User: Which surface of this bacterial thioredoxin family protein does the nanobody cover?

Target: MLFRKKEENNENKNTRIKVLGSGCSKCNELEKNTKEVLKDLNIDEEVAHIKDFKEIMKYGVMTTPVLLVDEKILVSGRVPNIKELKELIQENI

Starting nanobody: EVQLVESGGGLVKPGGSLRLSCAASGFTVSGNPTAWFRQAPGKEREFVSAIKPNGKIEYADSVKGRFTISRDNAKNSLYLQMNSLRAEDTAVYYCAAEVKTDDGIFHFYWGQGTLVTVSS

Here is the predicted structure of the unmutated complex.
Amino acid sequence: MLFRKKEENNENKNTRIKVLGSGCSKCNELEKNTKEVLKDLNIDEEVAHIKDFKEIMKYGVMTTPVLLVDEKILVSGRVPNIKELKELIQENI
Amino acid sequence: EVQLVESGGGLVKPGGSLRLSCAASGFTVSGNPTAWFRQAPGKEREFVSAIKPNGKIEYADSVKGRFTISRDNAKNSLYLQMNSLRAEDTAVYYCAAEVKTDDGIFHFYWGQGTLVTVSS
């Protein structure tokens, strides 16, 4: 726990779970739904929301929102409902 | 149809200057974030400079004071003035844009690139 806290400052890019999107409504919805699913599943992981255009483009994605888990794209260009999102996260975390 | 077409690359000696152009169509450079990226042989594509619709400009630290991004809204074009060029600036330079679609998602577009070679 303590060593993870030392790395939490501005290292959003280093978290396992990332939402990419520059603040679009669907980008914010995906982040909200992802956090809700993690809570429902008792998964103790942070969600980083990468909003900076230049940082998003480094991932080579063609659309947002995007949900990444361990650098793998689970969702692109849409916001799954809570049931689907739970399945996607459980299969890949 | 969104297109970005870069031009102005070429061979230049260290200390020299080049001006890159990017002609945009299918969206407006005034209304969308636009940027220059570059990719040197064997390296990952890296950020160079960006300009946002509100006029806010960003530069990578490695180019600050040497490169100047600008746009011409009437010509719908993005420019990169590169001065005091160094061998490390050798790369393919790409114009890029973030374009919002009707359904609340954003699309990212890239040009084909223009090669800049800085060599004695």

Advisor: It covers a helical patch around target F53, K54 and M57, the loop from V61 to P65, and an edge formed by S22 to K26 and G77. The binder's framework, CDR1 and CDR2 meet the helical patch, while CDR3 pairs its backbone with the loop. Numbering is sequential along each chain, not by an antibody scheme. All structures and binding outcomes here are computed, not measured. Each trial is compared with the template, the best design so far.

User: What does I105V do in the binder's CDR3?

Advisor: It scores level with the template, so isoleucine stays. I105 rests against target K26 and G77, while valine, one carbon smaller, reaches only G77. The K26 contact appears dispensable.

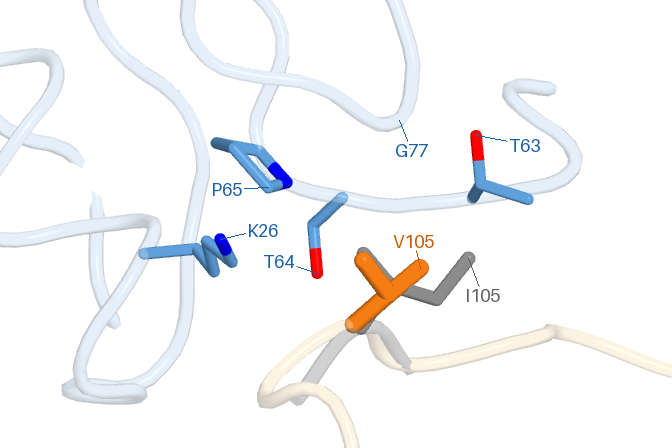
Binder edit I105V, with the old side chain gray, the new one orange, and target residues including K26 and G77 blue. Dashes in these pictures mark polar contacts in a single prediction; only those that persist from model to model count as bonds in the text.

User: And F106A, next door?

Advisor: The modelled interaction gets far stronger, and this becomes the template. The phenyl ring lies against target S22 and C24. Alanine gives up those contacts but keeps the backbone hydrogen bond with target T64. Binder K100 gains a hydrogen bond to S22, and binder F108 loses touch with target V61. The ring may have been crowding this corner.

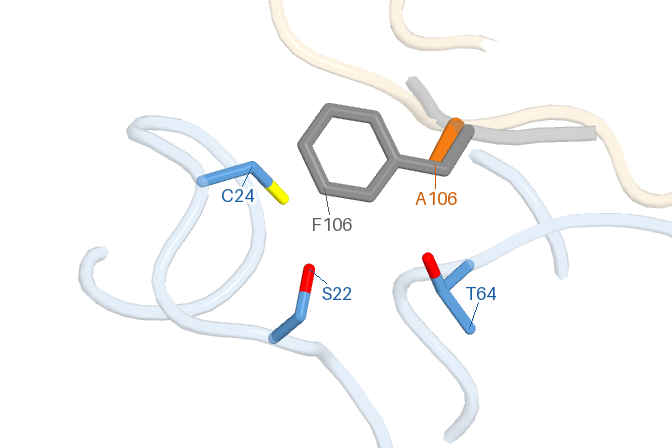
F106A beside target S22, C24 and T64.

User: How does A106N fare?

Advisor: It scores far below the template. Asparagine keeps the backbone bond with target T64 and adds a hydrogen bond to target S22, while binder K100 loses its own. The new bond probably cannot repay the cost of fitting a larger, polar group here.

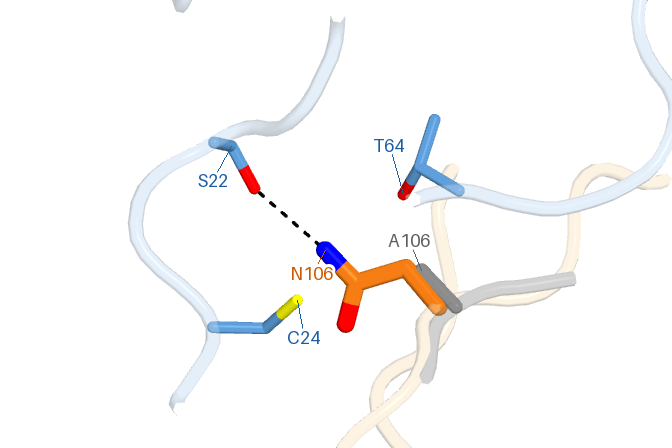
A106N with target S22, C24 and T64.

User: What about H107F?

Advisor: The model sees little difference, and histidine is kept. Either ring leans on target T63, so histidine's polar nitrogens seem unnecessary for that contact. The bond from binder K100 to target S22 disappears here too, suggesting that it matters little by itself.

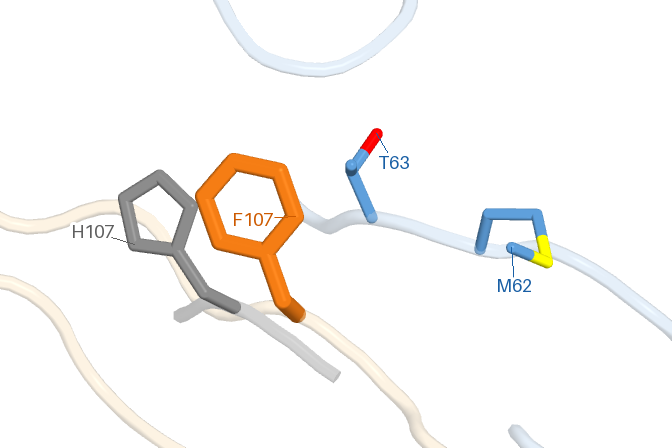
H107F near target M62 and T63.

User: What happens with E58D in CDR2?

Advisor: Predicted binding is about the same, so the template stands. Binder E58 forms a salt bridge with target K54 but also sits near the negative target D52. The shorter aspartate holds no steady contact, so losing an attraction and a repulsion together may cancel out.

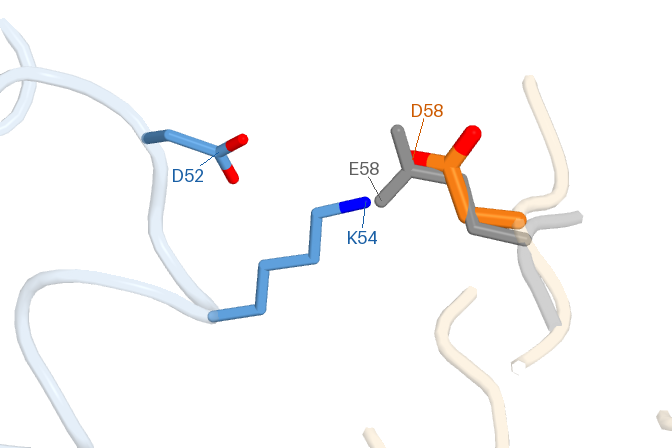
E58D with target D52 and K54.

User: And A106L, back in CDR3?

Advisor: It is far less likely to bind, by the model. Alanine has its backbone bond with target T64, but the leucine variant cannot be placed reliably, leaving no new contacts to interpret. Crowding by the branched side chain is only a guess.

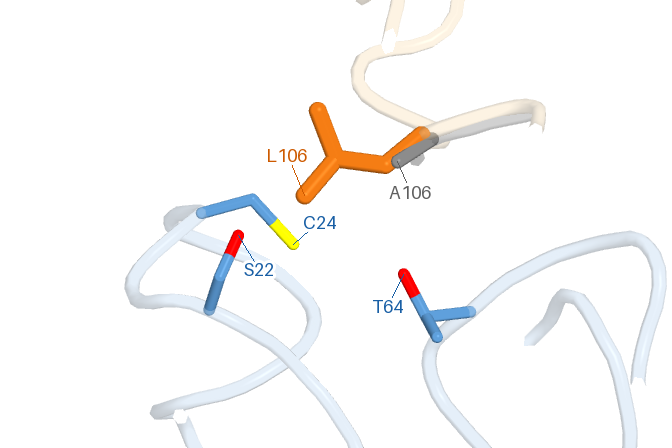
A106L alongside target S22, C24 and T64.

User: What does G104S do?

Advisor: It underperforms in silico. Glycine makes a backbone hydrogen bond with target K26. Serine instead presses against target C24 and K26, while binder F108 regains target V61. Adding a side chain may disturb a loop shape that glycine's flexibility allows.

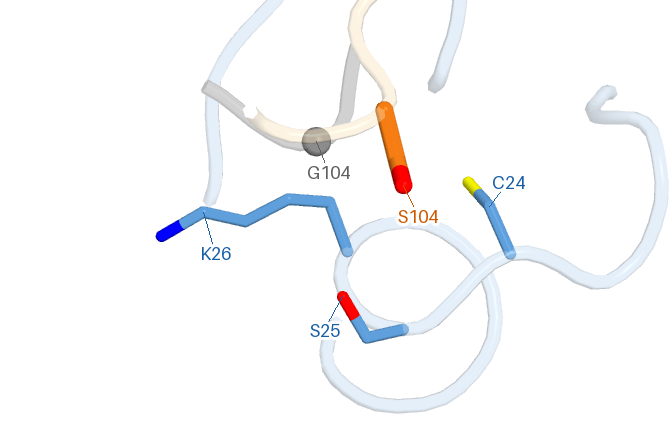
G104S beside target C24, S25 and K26.

User: How does A106Y compare?

Advisor: It is inferior by the score. Tyrosine keeps the backbone bond with target T64 and restores ring contacts with S22 and C24. Binder A96 and F108 pick up target M57 and V61, respectively, while binder K100 and I105 lose target S22 and K26. The penalty is smaller than for asparagine or leucine, so size alone cannot explain this position.

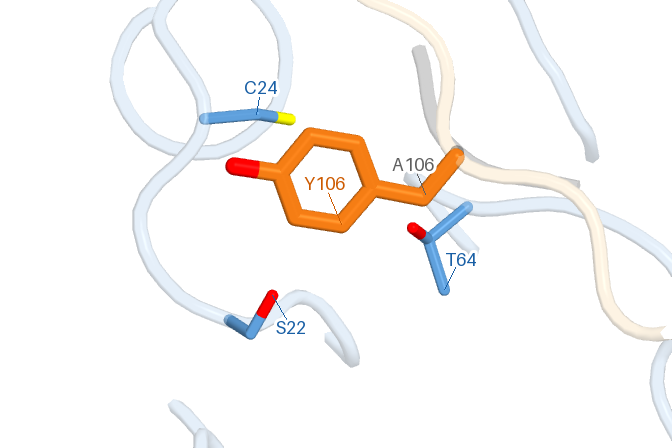
A106Y near target S22, C24 and T64.

User: What about E98L, earlier in CDR3?

Advisor: The modelled interaction gets much weaker. Glutamate hydrogen-bonds to target S22 and lies against target F53, whereas leucine keeps only the F53 contact. Binder K100 also loses S22, and binder F108 loses target T63. The position seems to need a polar tip to accept a hydrogen bond.

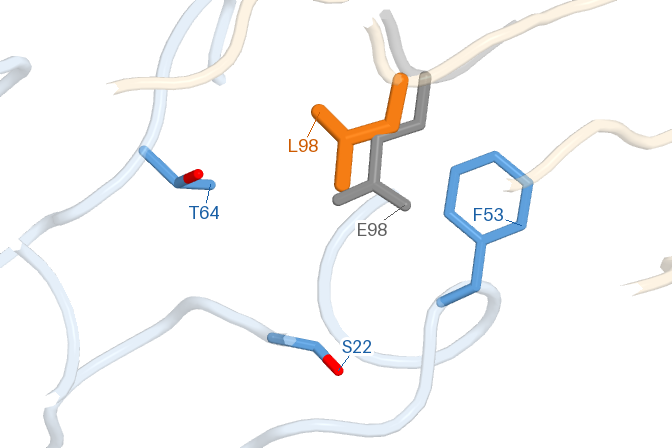
E98L with target S22, F53 and T64.

User: And G104D?

Advisor: This trial scores below the template. Aspartate touches target C24 and K26 and hydrogen-bonds to both the side chain and backbone of target S25, but glycine's backbone bond with K26 is gone. As with serine, the added contacts apparently fail to make up for the original backbone arrangement.

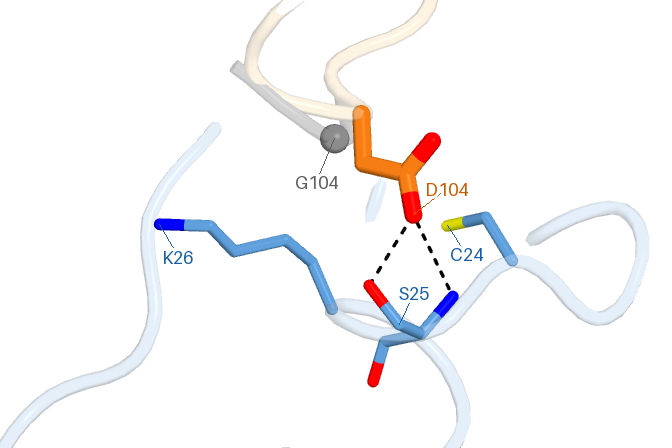
G104D near target C24, S25 and K26.

User: What comes of E98M?

Advisor: It underperforms the template in silico. Methionine preserves the contact with target F53, but the bonds to target S22 from binder positions 98 and 100 both vanish. Its flexible chain may fit more easily than leucine, yet neither replaces glutamate's carboxylate.

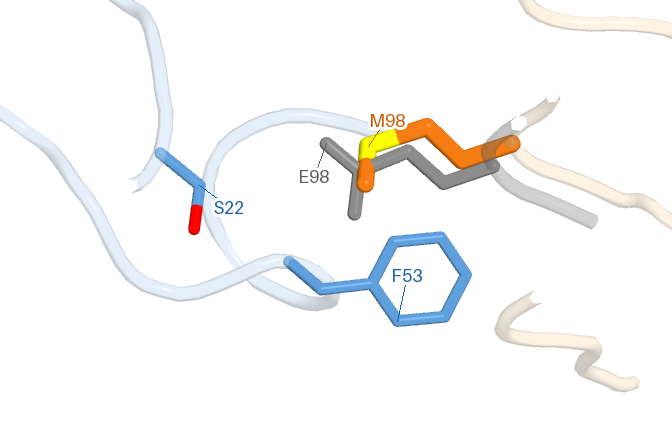
E98M beside target S22 and F53.

User: How does I105R do?

Advisor: It roughly ties by the score and is not carried forward. In this template, isoleucine touches target K26 and P65. Arginine lies along target K26 and G77 and hydrogen-bonds to the G77 backbone. The backbone of binder A106 gains a bond to target T63, while binder H107 loses T63 and binder K100 loses target S22. These gains and losses may balance.

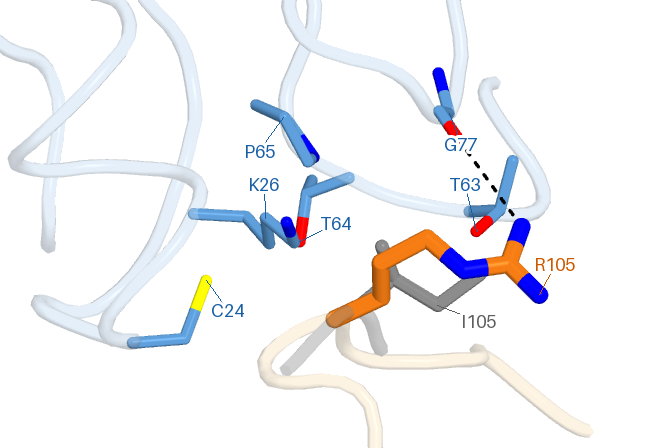
I105R among target K26, T63, P65 and G77.

User: And A106D?

Advisor: It is far inferior by the score. Aspartate retains the backbone bond with target T64 and adds a hydrogen bond to target S22, so the contacts alone do not explain the drop. Drawing a charged group out of water into a tight space is a plausible cost.

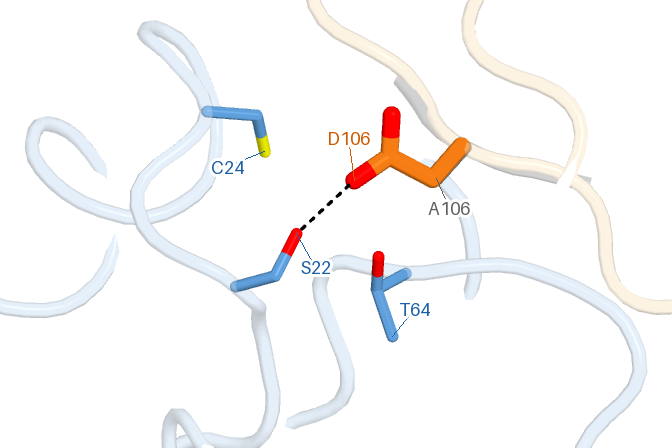
A106D with target S22, C24 and T64.

User: What does F108H do?

Advisor: It outperforms the template in silico and is carried forward with A106. Phenylalanine spreads across target F53, I56, M57 and M62 to T64. Histidine keeps I56, M57 and M62, including the backbone bond with M62, and adds a hydrogen bond to the backbone of target V61. A smaller ring with a polar nitrogen may suit a site where nonpolar side chains border exposed backbone.

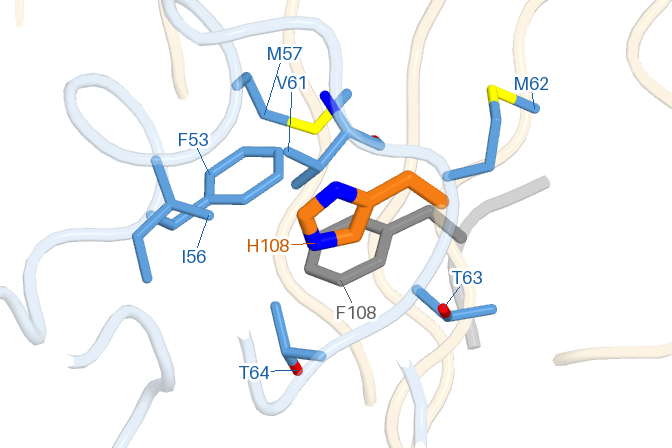
F108H among target F53, I56, M57, V61 and M62.

User: What about E58R?

Advisor: The design becomes less likely to bind, by the model. Glutamate lies against target K54 and forms a salt bridge with it, whereas arginine only grazes that lysine. Since aspartate loses the bridge without penalty, the likelier problem is arginine's bulk or its positive charge near K54.

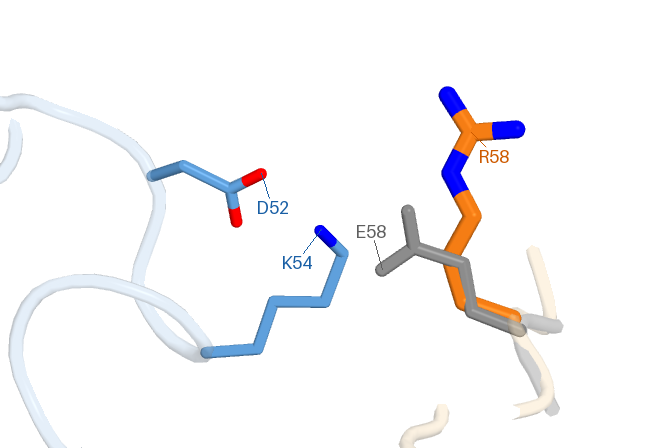
E58R beside target D52 and K54.

User: And K52Y, also in the binder's CDR2?

Advisor: It scores above the template and replaces it. Lysine has no lasting contact with the target, while tyrosine settles against target F53. Its aromatic face probably helps enclose that ring, alongside binder P33, A35 and E98.

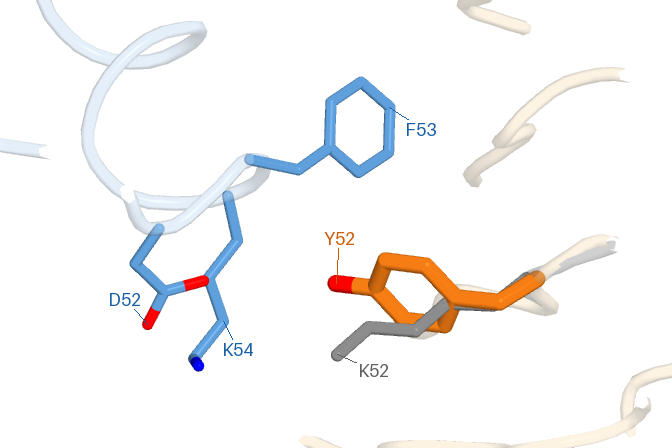
K52Y near target D52, F53 and K54.

User: How does I105D fare?

Advisor: The modelled interaction gets weaker, so isoleucine remains. It rests on target K26 and G77, while aspartate merely brushes those residues, T64 and P65. Isoleucine, valine and arginine all offer more hydrocarbon surface, which this spot seems to prefer over a short acid.

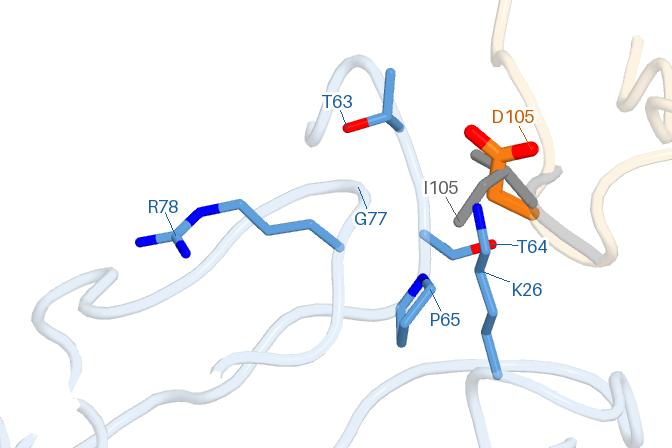
I105D among target K26, T64, P65 and G77.

User: What does K100S do in CDR3?

Advisor: The score is essentially unchanged, and lysine stays. In this template it only skims target C24, and serine makes no stable contact, so there appears to be little to lose.

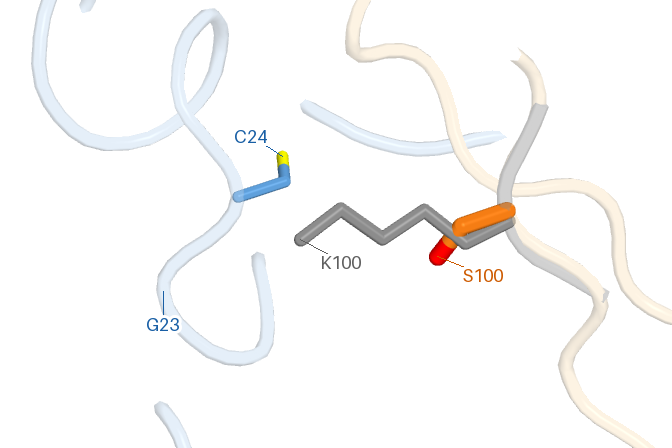
K100S beside target G23 and C24.

User: Which design ranks highest overall?

Advisor: The one combining F106A, F108H and K52Y, which scores far above the start and has a confidently predicted interface.

Its sequence: EVQLVESGGGLVKPGGSLRLSCAASGFTVSGNPTAWFRQAPGKEREFVSAIYPNGKIEYADSVKGRFTISRDNAKNSLYLQMNSLRAEDTAVYYCAAEVKTDDGIAHHYWGQGTLVTVSS

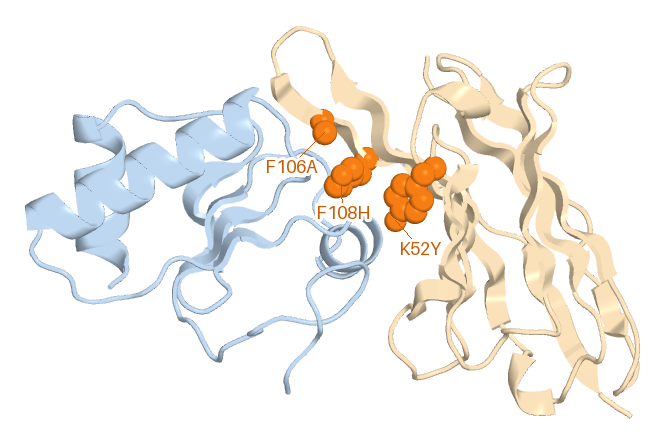
The final complex, with the target pale blue, the binder pale orange, and side chains that differ from the start as orange spheres.

User: What does this target want from a binder?

Advisor: The predictions favor a CDR3 that pairs its backbone with target T64 and M62, using a small alanine at binder position 106 and a histidine at 108 that also bonds to the target backbone. They favor glycine at 104, glutamate at 98 to reach target S22, and tyrosine at 52 against target F53. Binder P33, A35, F37, F47, A50 and W110 cover the helical patch, though no trial tests them.

There is more freedom at binder 100 and 107, and 105 tolerates valine or arginine. The model disfavors larger residues at 106, serine or aspartate at 104, nonpolar replacements at 98, arginine in place of an acid at 58, and aspartate at 105. Around target S22 to K26, it tends to reward a close backbone fit over extra side-chain contacts.